Mutating a helical minibinder against a DUF2185 domain protein

The starting design was a 70-residue minibinder whose two helices, joined by a loop, lay across strands and loops of its target, a DUF2185 domain-containing protein from the Terrabacteria group.

Target sequence: MEINKEWKFNDVENTAVFTTMQVINEDMPILYVSHDEEDGAWQFHHGENINIEDAMIVSLAHMVYLDGTLTQLVDLPLGWIATRKSINDSWKKERK

Starting binder sequence: MKKKKKKTKKDMIEKAEKKLEEAREKLEKQLDKAFEGVPDPIAEKQKKKMKAKIKQWAKQLLKQIKKLLQ

Structure prediction before any mutation:
């Protein structure tokens, strides 16, 4: 019997992804997402650039739990980014 | 007395280098933990590429810090 929870990403739930302490510890909204070609990794952060001193590794499931609108990006291709002005705005997708 | 300013800039660069090395090591340990118990060769290749990216981030930030201090 399958539990009523649909995982929508091609990447598995425990996939390691990059984020920042601002998102995790300071509750800053996720406004910038990249799906990187060089390593296949996802990045989720508030600003346009990640600072290594603030960087964190968490599961993809953790990020989706924090912000369900991330499921709108399941089709974001490798080498693309998605940005928005606020959590209430639509994602703008463009090549990196 | 006047050499103190030049030595201070060198000390700031050395301190930045150490701080970034510690940040890189911390993040790489988190990555190792996230991949623990996953013997899949594809996962190992991805982990290596993510570590290379972490090293590149540290190198790029150090370069920016050196520019600002010069």
């Amino acid at each position: 019997m399958e539990i009523n929870k649909e995982w929508k990403f091609n990447d598995v739930e425990n996939t390691a992804v990059f984020t920042t302490m601002q998102v995790i510890n300071e509750d800053m909204p996720i406004l910038y997402v990249s799906h990187d070609e060089e390593d296949g990794a996802w990045q989720f952060h508030h600003g346009e650039n990640i600072n290594i001193e603030d960087a964190m590794i968490v599961s993809l499931a953790h990020m989706v739990y924090l912000d369900g609108t991330l499921t709108q990006l399941v089709d974001l291709p490798l080498g693309w980014i998605a940005t928005r002005k606020s959590i209430n705005d639509s994602w703008k997708k463009e090549r990196k | 007395m006047k050499k103190k300013k030049k030595k201070t800039k060198k000390d700031m660069i050395e301190k930045a280098e150490k701080k970034l090395e510690e940040a890189r090591e911390k993040l790489e340990k988190q990555l190792d933990k996230a991949f623990e118990g996953v013997p899949d060769p594809i996962a190992e290749k991805q982990k290596k590429k993510m570590k290379a990216k972490i090293k590149q981030w540290a190198k790029q930030l150090l370069k920016q810090i050196k520019k600002l201090l010069q």

On the binder's first helix, Leu27 rested on target Ala55, Met56 and Ile57, and Phe35 on target Ala16. On the second, Met50, Ile54 and Trp57 gathered around target Phe18, while Lys53 formed salt bridges to target Asp36, Glu38 and Asp39. All structures and binding effects here were computed, and only experiments could confirm them. Below, residues not marked as the target's belong to the binder.

The first mutant combined E17K, A23S, K26R and K53R. Glu17 and Lys26 had no persistent contacts, Ala23 touched target Ile52 and Glu53, and Lys53 lay on target Phe18 beside its acidic partners. Together the mutations shifted predicted binding favorably, and this mutant became the current lead. Arg26 hydrogen-bonded to the target backbone at Ile52, Glu53 and Ala55. Arg53 kept the bridges to target Asp36 and Asp39, lost Glu38, and came near the like-charged target Lys96. Ser23 retained target Ile52, and Lys17 stayed free. Arginine suits exposed backbone carbonyls, which may have helped, but no single mutation could be credited.

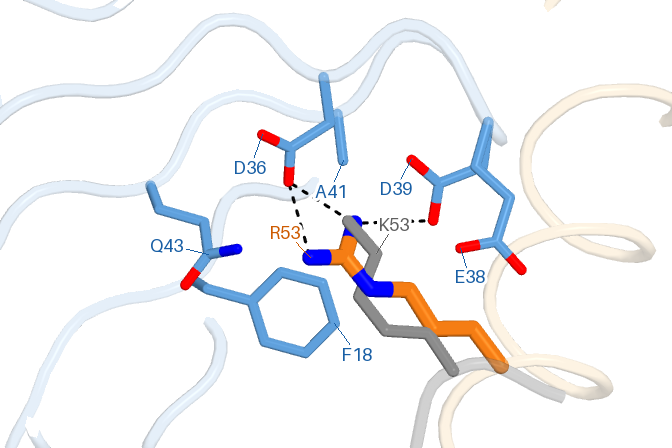
K53R beside target Phe18, Asp36, Glu38 and Asp39, with the old side chain gray, the new one orange and target residues blue. These views use one predicted model apiece and draw its polar contacts as dashes; a bond that most other predictions lack is treated as absent in the text.

F35N replaced a ring that, in the current lead, covered target Thr15 and Ala16. The takeaway was that predicted binding deteriorated. Asn35 found no lasting partner, and Gln46 lost its hydrogen bond to the target Asp39 backbone. A small polar amide was probably a poor substitute for a broad nonpolar face.

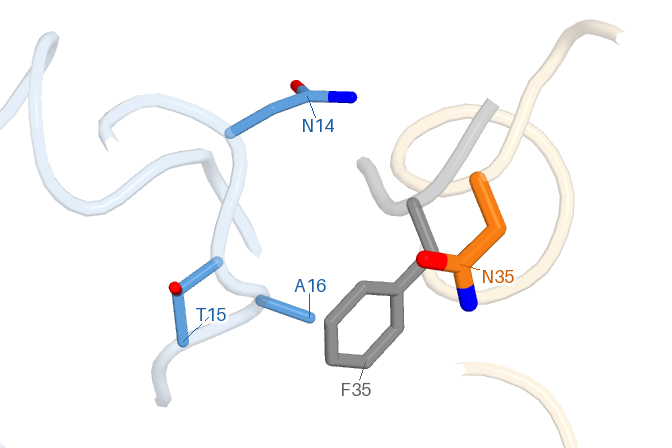
F35N with target Asn14, Thr15 and Ala16.

Next came Q30A, K49L, M50G and L61I together. Gln30 had hydrogen-bonded to the target Ile57 backbone, Lys49 leaned on target Asp39, Met50 contacted target Ala16, Phe18, Asp39 and Ala41, and Leu61 touched target Ile52. The modelled interface was plausibly much less stable. The binder shifted, Leu49 and Gly50 lost touch with the target, and Ala30 only grazed it, while Ile61 kept its neighbor. Glycine removes packing and weakens helices, making it a suspect, though not the only one.

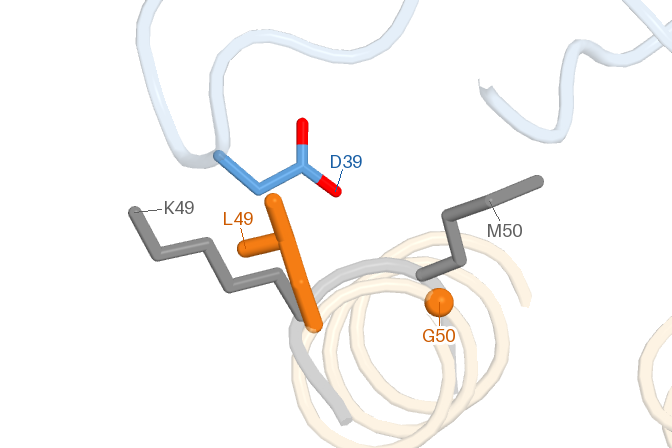
M50G and K49L near target Asp39, with the old binder superposed on the new pose.

A58M lengthened a residue that only brushed target Ile52. It was flagged as a possible loss of predicted affinity. Met58 came no more firmly against that residue, so the extra bulk bought little there. The contacts did not explain the decline.

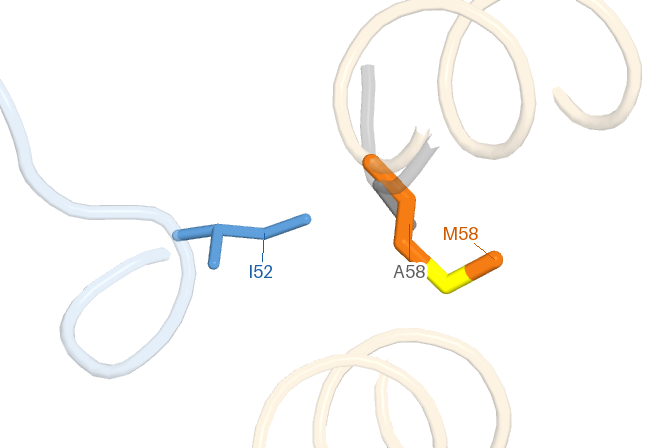
A58M beside target Ile52.

Another mutant carried L20M, M50L, R53H and I54R. Leu20 had skimmed target Ile52, while Met50, Arg53 and Ile54 all contacted target Phe18, with Arg53 also bridging to the aspartates. Placed in the current lead, these mutations shifted predicted binding very unfavorably. No reliable pose emerged. Histidine is short and mostly neutral, and Arg54 brought charge toward an aromatic ring, so several changes could have contributed.

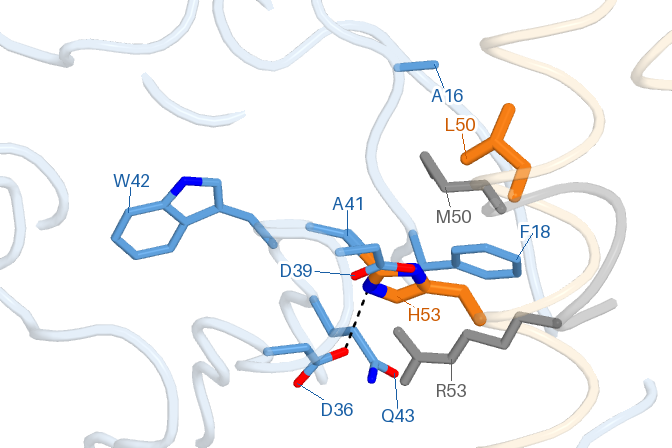
R53H and M50L with target Ala16, Phe18, Asp36, Asp39 and Ala41.

M50L was then made alone, at the methionine spanning target Ala16, Phe18, Asp39 and Ala41. The upshot was a steep deterioration in predicted binding. Leu50 reached only target Phe18, and contacts made by Gln30, Phe35 and Val38 also fell away. Leucine is similarly hydrophobic but shorter and branched, so the site apparently needed methionine's reach and flexibility. This mutation may also have accounted for much of the previous result.

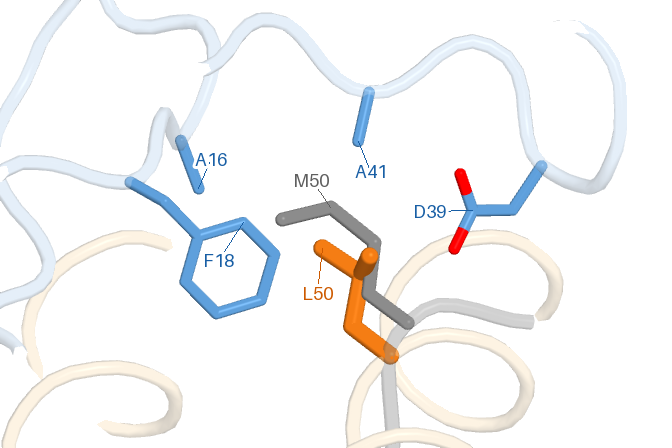
M50L among target Ala16, Phe18, Asp39 and Ala41.

L20I, Q30R, K49Y and A58L were introduced together. Leu20 and Ala58 lay at the fringe of target Ile52, Gln30 held the target Ile57 backbone, and Lys49 touched target Asp39. The predicted interface was plausibly far less stable, and the binder could not be placed with confidence. Arginine may not have reproduced glutamine's hydrogen bond, and enlarging Ala58 had already looked costly, but the causes could not be separated.

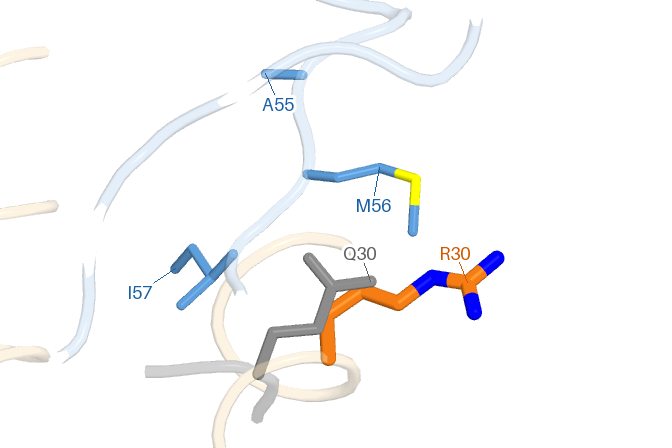
Q30R beside target Ala55, Met56 and Ile57.

The following mutant joined L20E, L27M, Q30E and M50E. Besides the peripheral Leu20, these altered Leu27, seated on target Ile52, Ala55, Met56 and Ile57, and the contacts of Gln30 with target Ile57 and Met50 with the target Phe18 patch. The prediction flagged a possible large affinity loss. The complex had no trustworthy arrangement. Added carboxylates probably suited an already acidic surface poorly, especially at position 50, next to target Asp39.

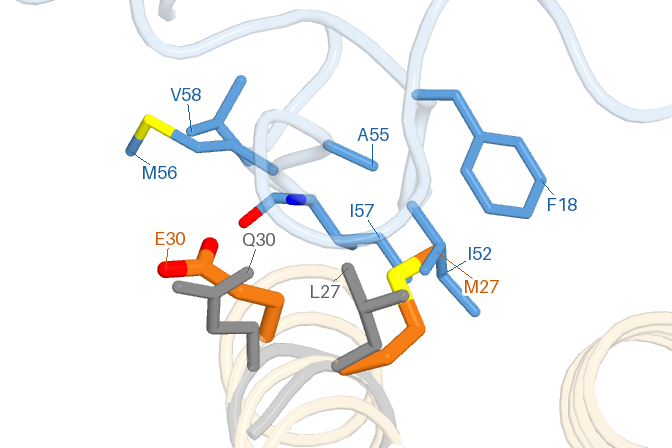
L27M and Q30E, superposed on the earlier pose, with target Phe18, Ile52, Ala55, Met56 and Ile57.

A34Q, E36K, K49R and M50K formed the next set. Ala34 had touched target Ala16, the backbone of Glu36 hydrogen-bonded to target Asn14, and Lys49 and Met50 both met target Asp39. The set moved computed binding sharply in the unfavorable direction. Gln34 gained hydrogen bonds to the target backbone at Asn14 and Ser59, and Arg49 stayed on target Asp39, but Lys36 disengaged. Lys50 kept target Ala16, Phe18 and Ala41 while losing Asp39. Placing its charge on that nonpolar patch may have outweighed the new bonds.

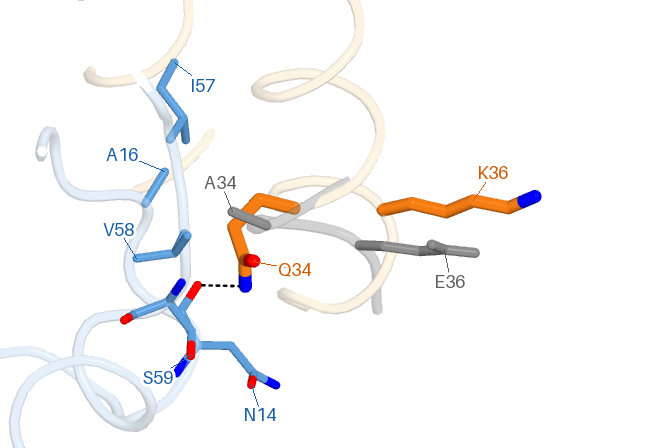
A34Q and E36K with target Asn14, Ala16, Val58 and Ser59.

F35L exchanged the ring over target Thr15 and Ala16 for an aliphatic side chain. The lesson was that predicted binding worsened. Leu35 merely grazed target Asn14, Ala34 left target Ala16, and Gln46 lost its backbone hydrogen bonds. Taken with F35N, this suggested that hydrophobicity alone was insufficient and that the ring's size and shape mattered.

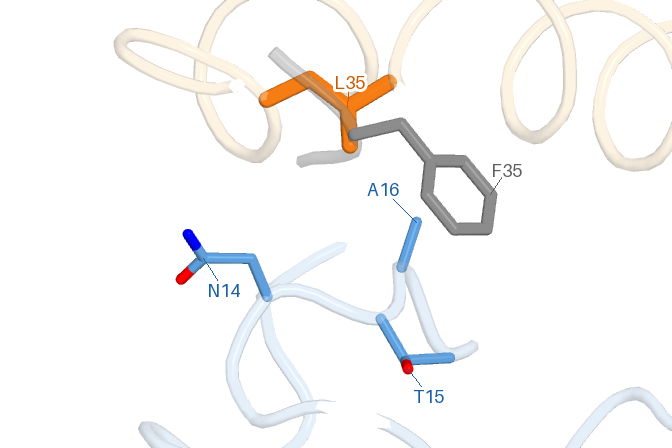
F35L with target Asn14, Thr15 and Ala16.

E36D, Q46R, K49S and R53G were tested as a group. Glu36 had bonded to target Asn14, Gln46 to the target backbone at Asp39 and Gly40, and Lys49 and Arg53 also engaged that acidic region. The resulting interface was plausibly much less stable in the model, with no dependable pose. Gly53 could form no salt bridges and Ser49 was much shorter, so the grip on the target's acidic loop was probably dismantled from several sides.

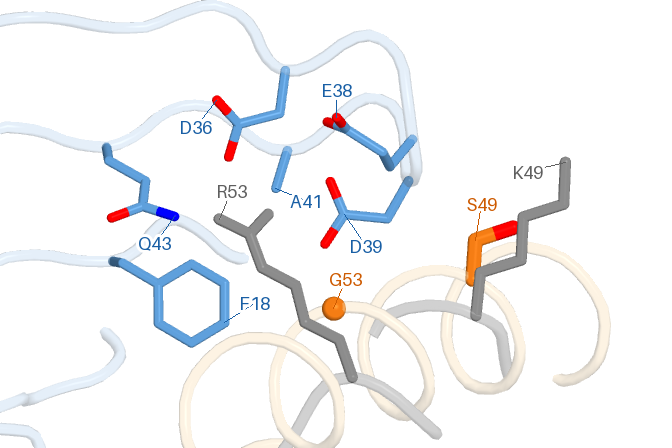
R53G and K49S near target Phe18, Asp36, Glu38 and Asp39.

Q46E changed only the amide that hydrogen-bonded to the target backbone at Asp39 and Gly40. It raised a flag for a possible severe drop in predicted affinity. No convincing binding mode remained. Glutamate has nearly glutamine's shape but cannot donate hydrogen bonds to carbonyls, and its charge would face target Asp39. Either effect could explain the result.

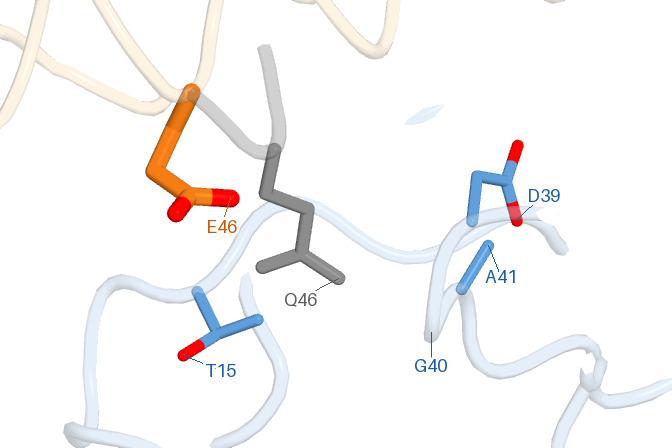
Q46E with target Thr15, Asp39, Gly40 and Ala41.

A further mutant held R26W, L27V, A34S and W57Q. Arg26 had bonded to the target backbone around Glu53, Leu27 sat on the adjoining strand, Ala34 met target Ala16, and Trp57 covered target Ile50, Asn51, Ile52 and Ala55. In the current lead, these mutations shifted expected binding strongly for the worse. The binder's position became uncertain. Shrinking Leu27 and Trp57 while removing arginine's hydrogen-bond donors likely stripped much of the support around target Ile52, though the individual costs were unknown.

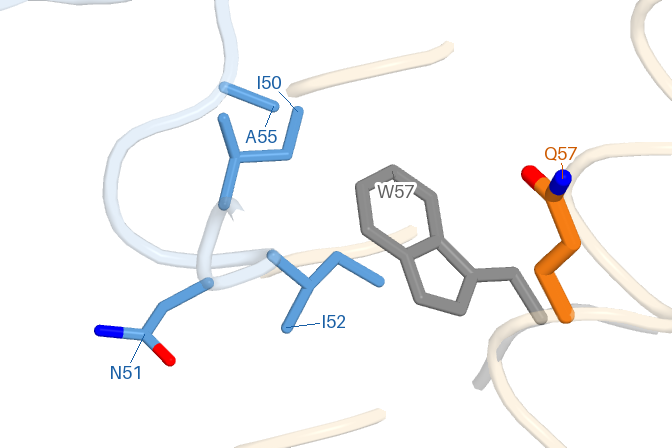
W57Q, superposed on the earlier pose, with target Ile50, Asn51, Ile52 and Ala55.

V38T put a hydroxyl in place of a methyl on the loop residue that touched target Asn14. The takeaway was a large decline in predicted binding. Thr38 made no persistent contact, and Gln46 lost its bond to the target Asp39 backbone. Valine may have helped position the loop, but these modest contact changes did not fully explain so large an effect.

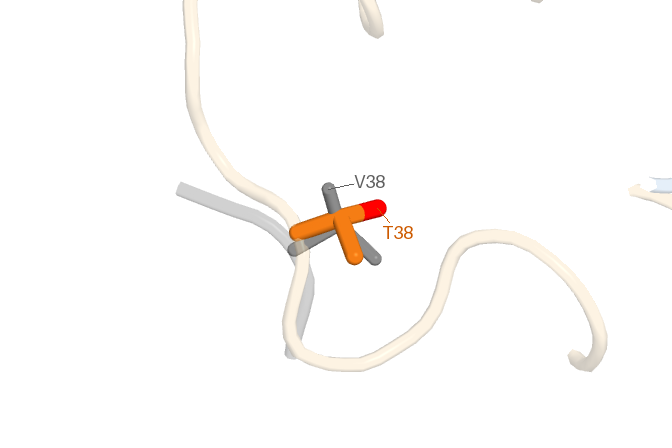
V38T, with the old binder superposed on the new pose and no target residue near enough to draw.

L31E altered a leucine in only faint contact with target Ala16 and Ile57. The computed interface was plausibly far less stable, and no pose could be trusted. Glutamate there would sit beside nonpolar target residues, probably with poor access to water, and might also disturb packing between the binder's helices. Light contact did not mean the position was free to change.

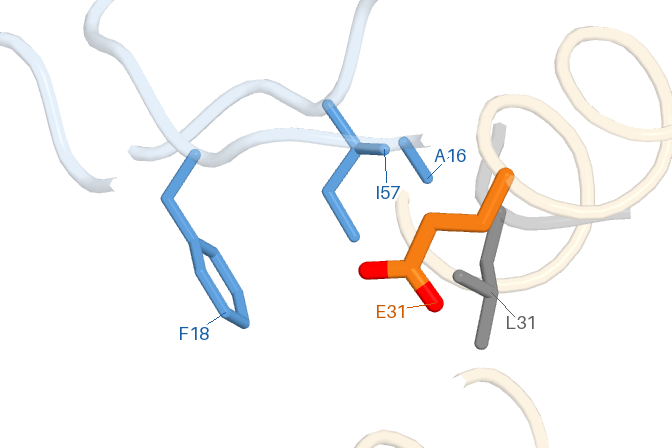
L31E, superposed on the earlier pose, near target Ala16, Phe18 and Ile57.

L61R replaced the leucine resting on target Ile52. It was flagged as a possible gain in predicted affinity and became the current lead. Arg61 kept that contact, extended to target Asn51 and Glu53, and formed a salt bridge with the latter. Trp57 regained target Phe18, although Arg26 lost its bond to the target Ile52 backbone. Arginine's long stem apparently preserved the packing while its tip reached a complementary charge.

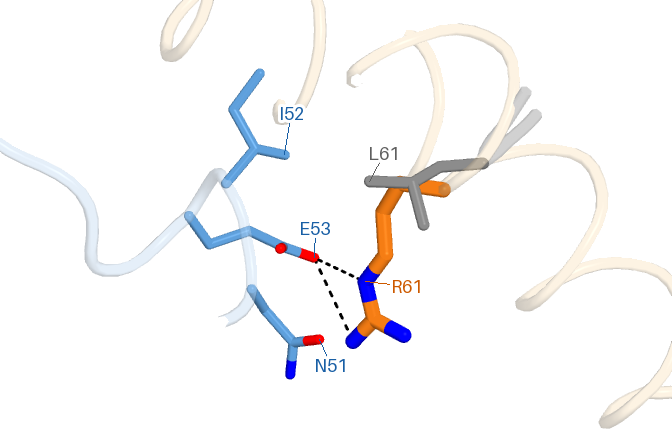
L61R with target Asn51, Ile52 and Glu53.

L27F, L31M, A34E and Q46H were then applied to this lead. Leu27 lay against target Ile52 and the strand through Ile57, Leu31 and Ala34 bordered target Ala16, and Gln46 bonded to the target backbone at Asp39 and Gly40. The combination shifted predicted binding very unfavorably, leaving no well-defined complex. Crowding by Phe27, charge at position 34 and altered hydrogen bonding at position 46 were all possible causes.

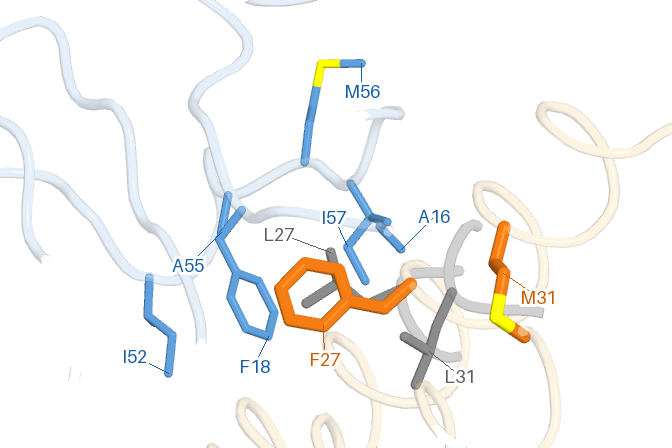
L27F and L31M with target Ala16, Phe18, Ile52, Ala55, Met56 and Ile57.

A34V enlarged the alanine on target Ala16. Here the message was that predicted binding held roughly steady, and the current lead was retained. Val34 added contacts with target Val58 and Ser59, but Phe35 lost target Thr15, and Glu36 and Val38 lost target Asn14. The gains and losses apparently cancelled.

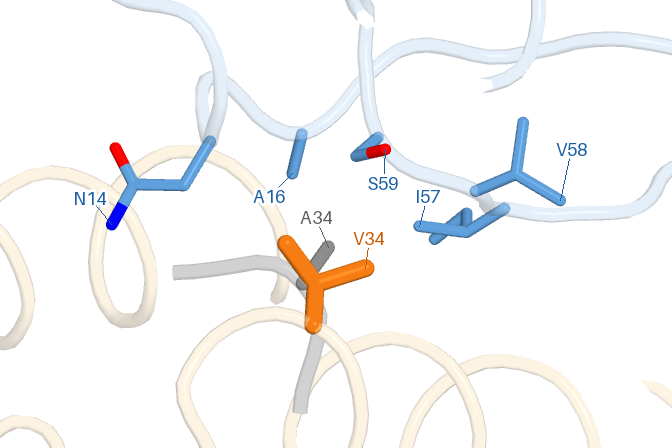
A34V with target Asn14, Ala16, Val58 and Ser59.

R61D reversed the charge of the arginine that lay along target Asn51 and Ile52 and paired with target Glu53. The modelled interface was plausibly less stable. Asp61 hydrogen-bonded to the target Ile52 backbone but gave up the packing and the salt bridge. This supported the inference that length and positive charge served this position.

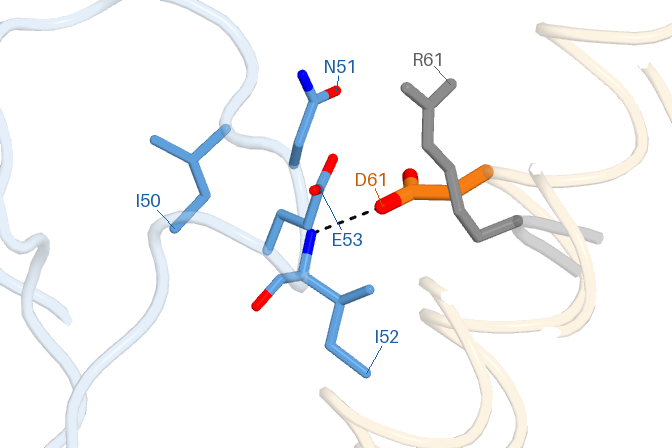
R61D with target Ile50, Asn51, Ile52 and Glu53.

The best design overall therefore carried E17K, A23S, K26R, K53R and L61R. It was predicted to bind better than the starting design, and its interface was modelled with confidence.

Final binder sequence: MKKKKKKTKKDMIEKAKKKLEESRERLEKQLDKAFEGVPDPIAEKQKKKMKARIKQWAKQRLKQIKKLLQ

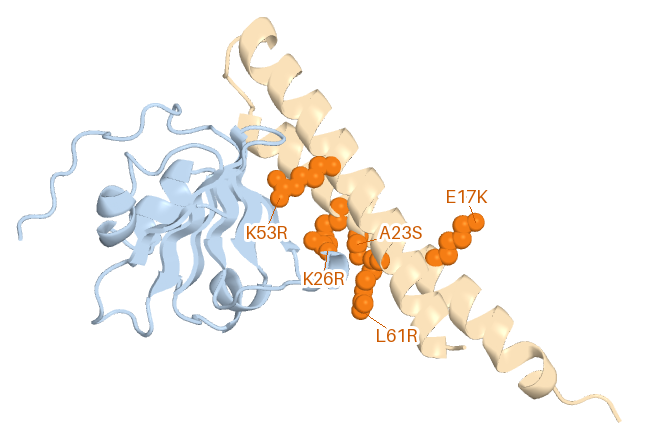
The final complex, with the target pale blue, the binder pale orange and side chains that differ from the start as orange spheres.

For this target, the predictions favored a nonpolar center bordered by hydrogen-bond donors and positive charges. Single mutations supported a long, flexible methionine at binder position 50 over target Ala16 and Phe18, an aromatic ring at 35, nonpolar residues at 31 and 38, a neutral amide at 46, and arginine at 61 facing target Glu53. Position 58 did better as alanine than methionine, while 34 accepted alanine or valine. Leu27, Ile54 and Trp57 supplied further packing, Arg26 and Gln30 held the target backbone, and Arg53 paired with target Asp36 and Asp39, although these positions were changed only in combinations. The predictions disfavored acidic side chains near the target's carboxylates or nonpolar patches, and even conservative-looking substitutions at binder positions 35, 38 and 50.